Mutational analysis of a nanobody against a Colletotrichum DUF7708 domain

The target, a DUF7708 domain-containing protein from Colletotrichum (possibly one domain of it), had the sequence: MNPSSQSNAGFQRAATKFKQSISKTLWDQFACDSNSLSSLNIEIKAIQKSHGEKGSLRNMARLGKFIEAMSQFGKVIEVFVNASEFVCFVWGPMKFLLGVAKTHLDTFDKLLDAYDQIGSAIPGHLLHKDMFREHQNLKVILEDYYSDVLQFHAEALKVLGRSR

The starting design, a 118-residue nanobody numbered sequentially rather than by an antibody scheme, was: QVQLQESGGGLVQAGGSLRLSCAASGSSLSIPVMGWYRQAPGKEREFVAAIFDDGDTEYADSVKGRFTISRDNAKNTVYLQMNSLKPEDTAVYYCAVIVLGPYTKYYWGQGTQVTVSS

Structure prediction before any mutation:
């Protein structure tokens, strides 16, 4: 058996499923984007500025928990999902979805609430490196969470990535 | 279409300073975000700094306190003042214009080499 395929198979399955659910054009956008968290923060600031300080748009703080959770999560799983991959599956889609949704205020508000809920759902103790040494099943929990994040992005892109 | 021209790169000793400039021209004269990225040999292009048309700024953690971005909206020109330079800052520095929308678009200059000798 290939140890590499057995050790990160769940992360790879989630990534493959996500890639298969989106168009090549969108994937190339995410993969070719030199995005970092700083680049996402530029998009967030720009959205706030373009819509002013109106109430629903000021509530961009709902992204804070998700962004912090994903920053720590990315470091925790970096041996299975390198930084470039994490950008393509997490930061890139998030930046795109925020950009598309910003012109549809009701949809945008729902997207922010969803990110707040997802960021709040990860148990904080799983974001510490020391837990890996003590829990044989931690990897499976992290794989399932990663899969859930990617599934959310796939469904959101299906709804928001099409113009009608 | 936006055309970008960088200048100000060069060789400098560690601890020294350089000032990069980039002028933007073209049909997109109302530019909401301008910035700088860099790419060292064998590495991915990384964010350095950005500035909005209202003067608000964003910096990578690795350059905070050492680099200052500014812009002249009348000239559509962005500047990067780089102080306390380190060998790790050695890279090709790219000027960027960032056009926001449903699909954020980046326009890139050709780059200017910055080399920091130890």
């Amino acid at each position: 058996m290939n140890p590499s395929s057995q050790s990160n198979a769940g992360f790879q399955r989630a990534a493959t499923k996500f890639k298969q659910s989106i168009s090549k054009t969108l994937w190339d956008q995410f993969a070719c984007d030199s995005n970092s968290l700083s680049s996402l923060n530029i998009e967030i600031k720009a959205i706030q500025k373009s819509h002013g300080e109106k109430g629903s748009l000021r509530n961009m703080a709902r992204l804070g928990k998700f962004i912090e959770a994903m920053s720590q999560f990315g470091k925790v799983i970096e041996v299975f999902v390198n930084a470039s991959e994490f950008v393509c599956f997490v930061w890139g889609p998030m930046k795109f979805l925020l950009g598309v949704a910003k012109t549809h205020l009701d949809t945008f508000d729902k997207l922010l609430d969803a990110y707040d809920q997802i960021g709040s759902a990860i148990p904080g103790h799983l974001l510490h490196k020391d837990m890996f040494r003590e829990h044989q099943n931690l990897k499976v929990i992290l794989e399932d969470y990663y899969s859930d994040v990617l599934q959310f992005h796939a469904e959101a892109l299906k709804v928001l990535g099409r113009s009608r | 279409q936006v055309q970008l021209q960088e200048s100000g790169g060069g060789l400098v000793q560690a601890g020294g300073s350089l000032r990069l400039s980039c002028a933007a021209s073209g049909s997109s004269l109302s530019i909401p975000v301008m910035g700088w990225y860099r790419q060292a040999p064998g590495k991915e292009r990384e964010f350095v700094a950005a500035i909005f048309d209202d003067g608000d700024t964003e910096y990578a953690d690795s350059v905070k306190g050492r680099f200052t971005i500014s812009r002249d909206n009348a000239k559509n020109t962005v500047y990067l003042q780089m102080n306390s330079l380190k060998p790790e800052d050695t890279a090709v520095y790219y000027c960027a214009v960032i056009v926001l929308g449903p699909y954020t678009k980046y326009y890139w200059g050709q780059g200017t080499q910055v080399t920091v000798s130890s």

The site was largely helical. One target stretch presented hydrophobic I42 and A46 among charged E43, K45 and K49, and another contributed F96, G99, V100 and K102. The nanobody met the first mainly with its framework, CDR2 and part of CDR3, and the second with CDR3. All structures were modelled, and all binding effects were predicted from them, not measured. At each step, mutations were made in the parent sequence, the best design so far.

(1) Given F52H and L100K, the model expected greatly diminished binding. Binder F52 had rested against target I42, K45, A46 and K49, and binder L100 against A46. The variant could not be placed reliably, plausibly because both mutations put polar groups on nonpolar surface. The parent was retained.

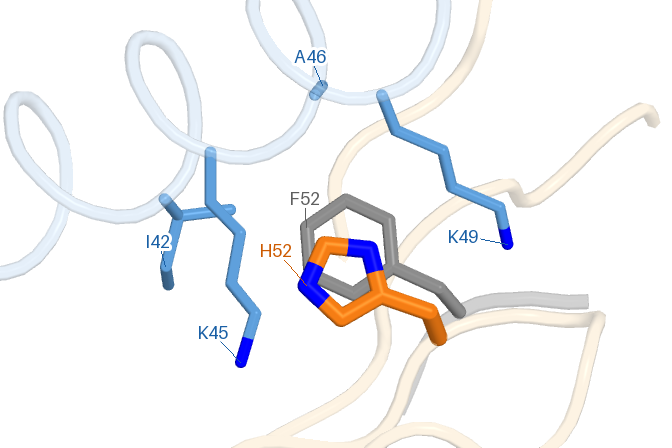
F52H beside target I42, K45, A46 and K49, with the old side chain gray, the new one orange and target residues blue. Dashes in these pictures mark polar contacts in a single prediction; the discussion ignores those that don't recur across predictions.

(2) The prediction for V33K and T104R was a large loss in affinity. V33 in CDR1 had grazed target I42, and T104 in CDR3 had hydrogen-bonded to target E43. Arginine could in principle pair with that glutamate, but no dependable pose emerged, perhaps because long, charged side chains did not fit. Both mutations were discarded.

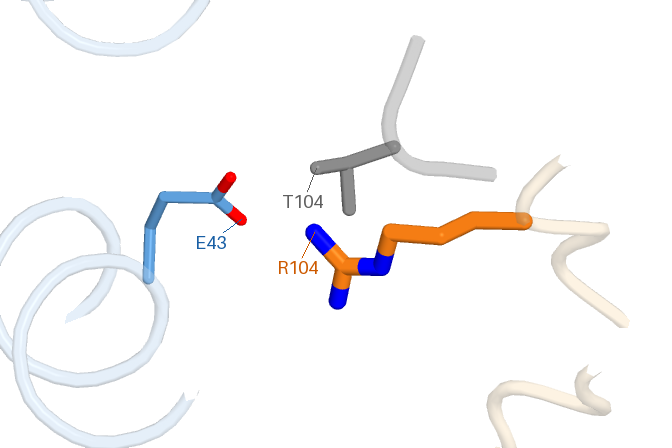
T104R near target E43, with the variant laid onto the parent's pose.

(3) Against the target, the I98L, L100F and P102D form was predicted to perform better than the parent. The pose shifted, and binder residue 98 moved from target I42 to E43. F100 kept the leucine's contact with A46 and also reached S50 and K102, as a broader ring might, whereas D102 gave up the proline's faint contact with G99 and V100. Binder Y106 settled against target S39, and T104 lost its hydrogen bond to E43. No mutation could be credited alone, and all three were carried forward.

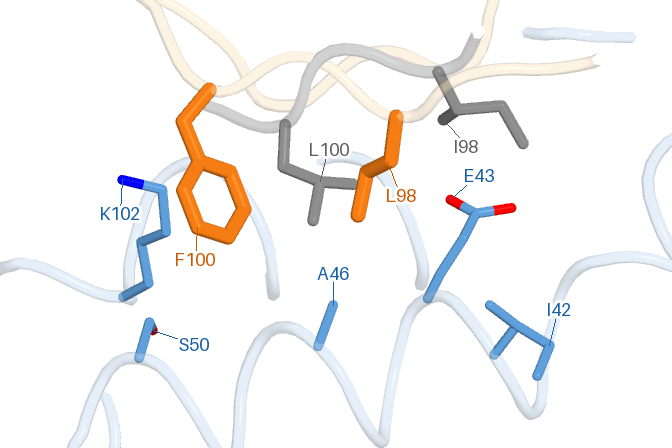
L100F and I98L among target I42, E43, A46, S50 and K102.

(4) Introducing D56Y, E58D and F100T gave far looser predicted binding. In CDR2, D56 had formed salt bridges with target K45 and K49, and E58 with K45. The mutations removed one charge, shortened the other's reach and took the ring at 100 away from target A46, S50 and K102. Any of these could explain why the model found no convincing complex, and the parent stood.

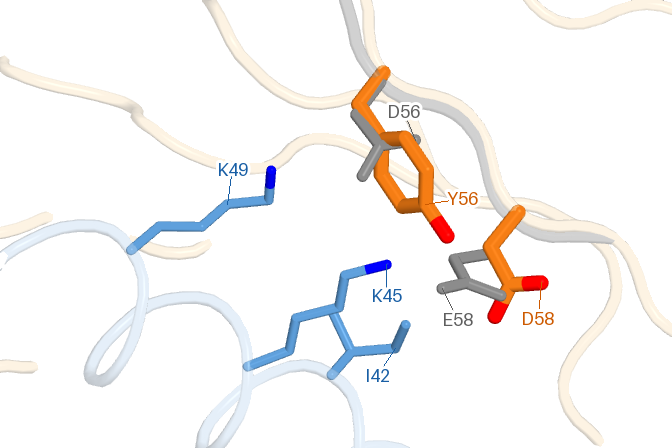
D56Y and E58D near target I42, K45 and K49, overlaid on the parent's pose.

(5) F100L with Y103T was predicted to weaken binding. L100 still touched target A46 and K102 but not S50, while T103 kept F96 and lost V100. The smaller side chains apparently covered less surface, and a new backbone hydrogen bond from binder G101 to target K102 did not compensate. Neither mutation was kept.

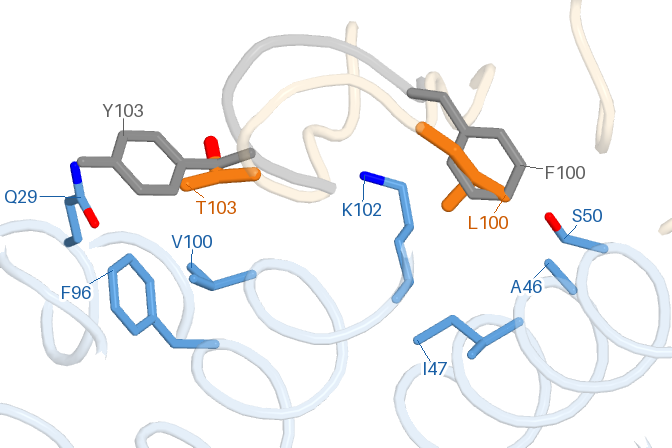
F100L and Y103T with target residues including A46, S50, F96, V100 and K102.

(6) Given L98W, Y103A and Y106L, the model expected diminished binding. W98 lay against target I42 instead of E43, and A103 retained F96 but not V100. L106 only brushed S39, where the tyrosine had contacted both S39 and E43. Binder T104 regained its hydrogen bond to E43, but the lost packing seemed to matter more. The parent was unchanged.

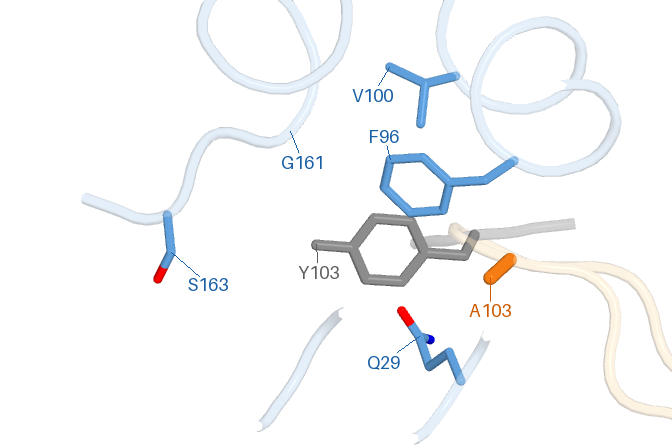
Y103A with target Q29, F96, V100, G161 and S163.

(7) The forecast for D54T, L98R and F100N was a steep fall in affinity. Binder D54 had paired with target K49, L98 had lain against E43, and F100 had covered A46, S50 and K102. The variant had no reliable pose and was dropped. Losing an acid and two hydrophobic side chains together left the cause unresolved.

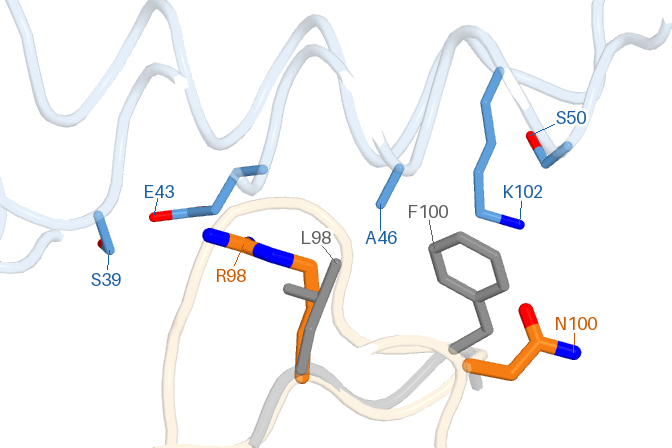
L98R and F100N near target S39, E43, A46, S50 and K102, superposed on the parent's pose.

(8) The D53R and T104N form outperformed the parent in predicted binding. Binder D53 had lacked a stable partner, whereas R53 formed a salt bridge with target E53. T104 had rested on target G99; N104 kept that contact and hydrogen-bonded to E43 and K102, which suited an amide able both to donate and to accept. Binder F100 also reached target I47, and the G101 backbone bonded to K102. Both mutations entered the parent sequence.

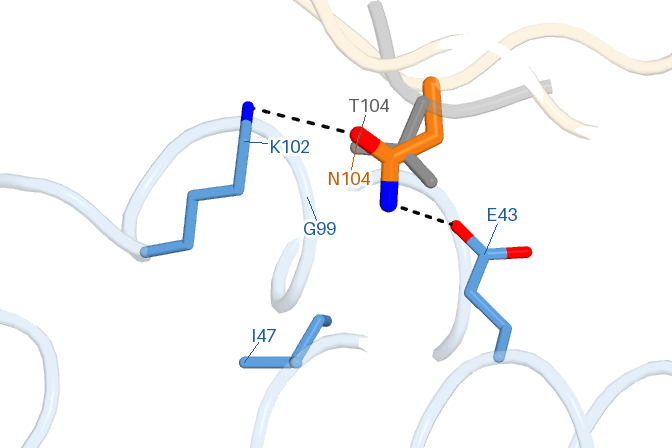
T104N among target E43, I47, G99 and K102.

(9) With R53S and D102P introduced, the modelled binding was looser. S53 lost the salt bridge to target E53. In the current parent, D102 had paired with target R164, whereas proline only skimmed G99 and V100. Either lost charge pair might have been responsible, and the parent was kept.

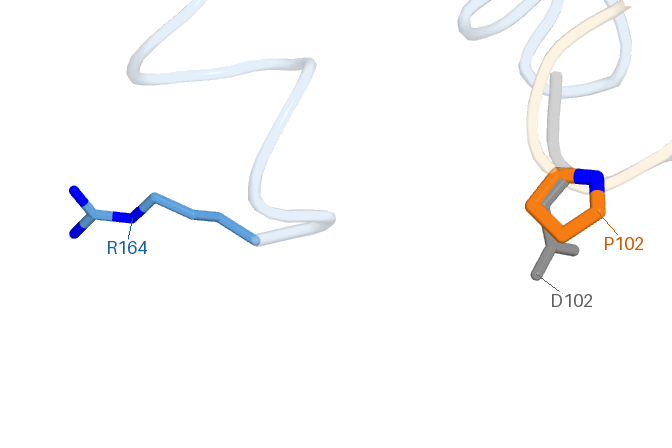
D102P beside target R164.

(10) R53S, F100K and D102P were predicted to weaken binding severely, leaving no trustworthy pose. This variant differed from that of step 9 only by F100K, which tied the further loss to that mutation. A lysine was presumably ill suited to replace a ring lying against target A46, I47 and the positively charged K102. The variant was set aside.

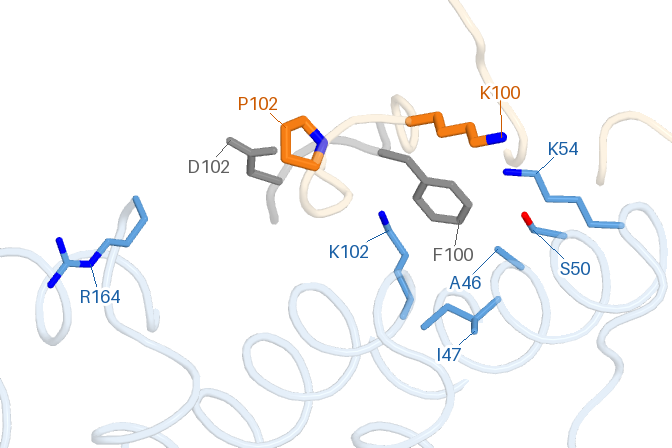
F100K and D102P with target A46, I47, S50, K54, K102 and R164.

(11) Given D54Q and Y106K, the model expected much poorer binding. Glutamine could not reproduce the salt bridge from D54 to target K49. Y106 had hydrogen-bonded to the backbone of target S39 and touched K95, so a lysine there may have met repulsion. No binding mode could be assigned with confidence, and the parent remained.

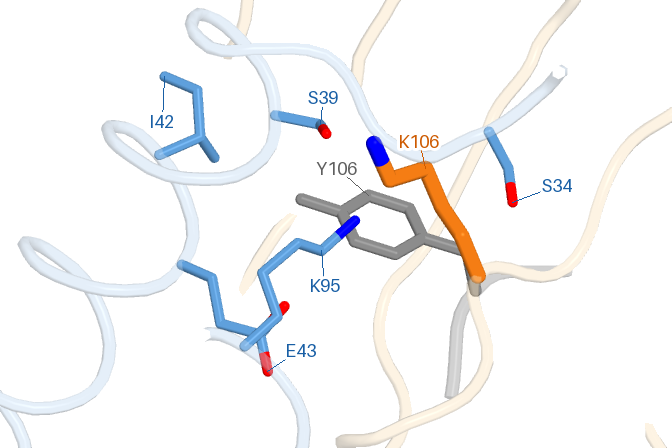
Y106K near target S39, I42, E43 and K95, laid onto the parent's pose.

(12) The prediction for S30N and Y106T was a gain in affinity. Residue 30 in CDR1 had no persistent target contact before or after, and T106 gave up the tyrosine's contacts with S39 and K95. Binder P32 came to rest on target A46, while R53 lost its salt bridge to E53. These contacts did not readily explain the gain. The variant became the parent sequence.

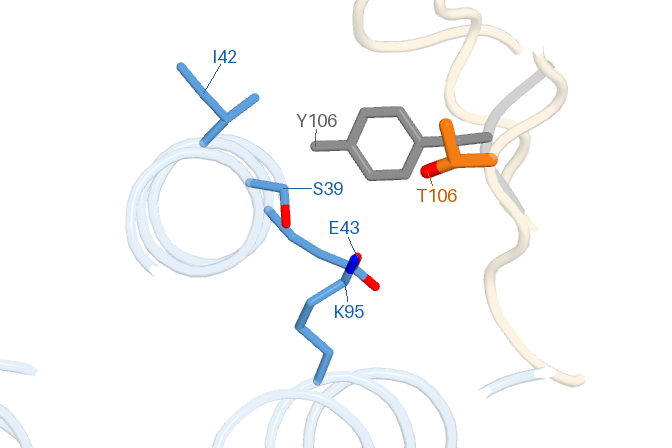
Y106T with target S39, I42, E43 and K95.

(13) The D54N, G101K and Y103F form performed far worse than the parent in the predictions, with no credible pose. D54N removed the charge facing target K49, and Y103F took the hydroxyl from the ring against target F96. G101K added bulk and positive charge where the backbone had bonded to target K102, a possible mismatch that was not tested alone. None was retained.

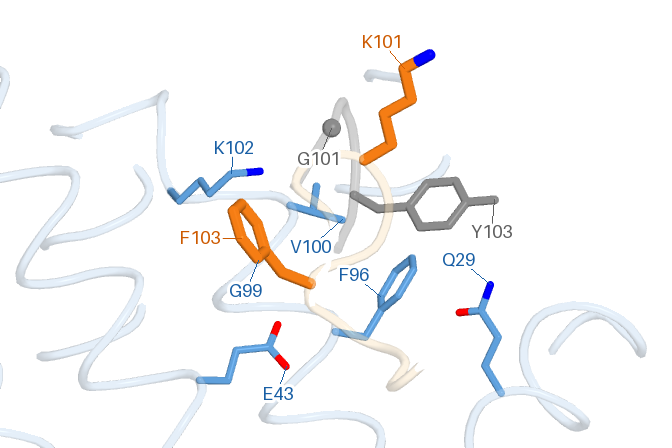
Y103F and G101K near target F96, G99, V100 and K102, overlaid on the parent's pose.

(14) Introducing L98R, G101Y and N104S produced much looser computed binding and no dependable complex. L98 had lain against target E43, G101 had bonded to K102, and N104 had linked the two. Enlarging the first two side chains while shortening the third probably disrupted this arrangement. The parent was retained.

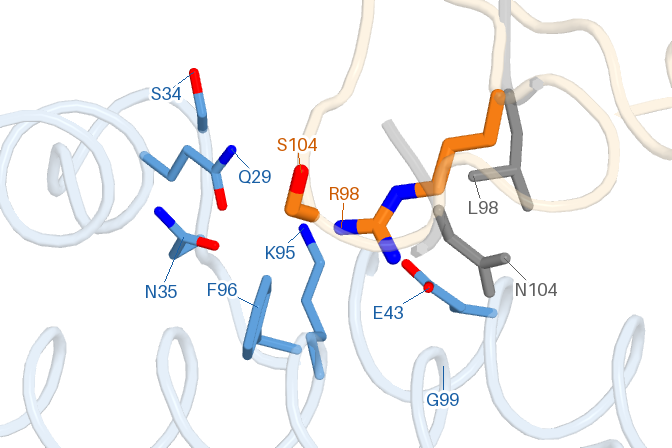
L98R and N104S near target E43, K95, F96 and G99, superposed on the parent's pose.

(15) D56S and L98K were expected to weaken binding sharply, and the variant could not be positioned reliably. Serine removed the charge that had paired with target K45 and K49. Lysine at 98, like arginine earlier, brought no evident benefit from the nearby target E43, although neither was tried alone. Both mutations were discarded.

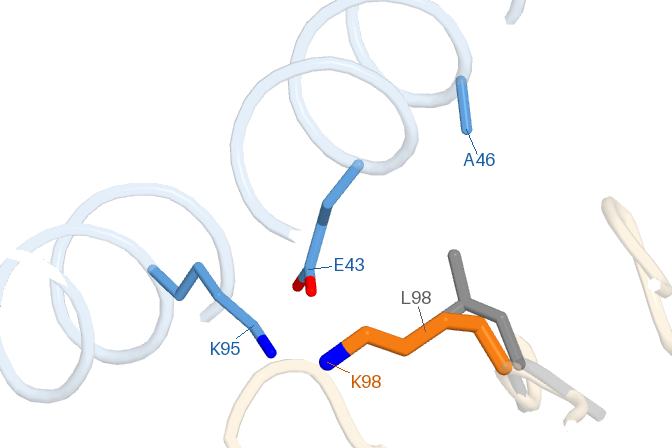
L98K near target E43, A46 and K95, laid onto the parent's pose.

The best design came from step 12 and carried S30N, D53R, I98L, L100F, P102D, T104N and Y106T. It was predicted to bind far better than the starting design, through a confidently modelled interface. Its sequence was: QVQLQESGGGLVQAGGSLRLSCAASGSSLNIPVMGWYRQAPGKEREFVAAIFRDGDTEYADSVKGRFTISRDNAKNTVYLQMNSLKPEDTAVYYCAVLVFGDYNKTYWGQGTQVTVSS

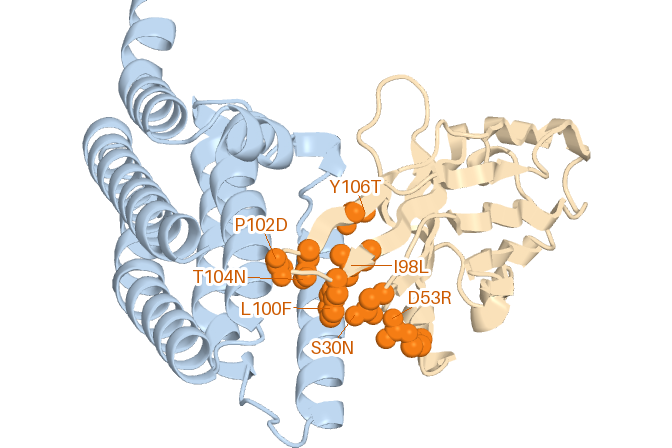
The final complex, with the target pale blue, the binder pale orange and side chains that differ from the start as orange spheres.

Overall, the predictions favored hydrophobic cover for target I42, A46 and I47, supplied by binder P32, V33, F47, F52 and F100, with acids at 54, 56 and 58 facing target K45 and K49. In CDR3 they favored leucine at 98 against target E43, glycine at 101 beside K102, tyrosine at 103 against F96, and asparagine at 104 linking E43 and K102. Framework E44 and W108 added hydrogen bonds to target S84 and S34, while the tyrosine at 106 and the salt bridge from R53 appeared dispensable. Because mutations came in groups, most of these preferences remained inferences, the clearest being against lysine at 100. The predictions also argued for avoiding other polar residues at 100, positive charge at 98, smaller side chains at 103, and any loss of the acids facing K45 and K49.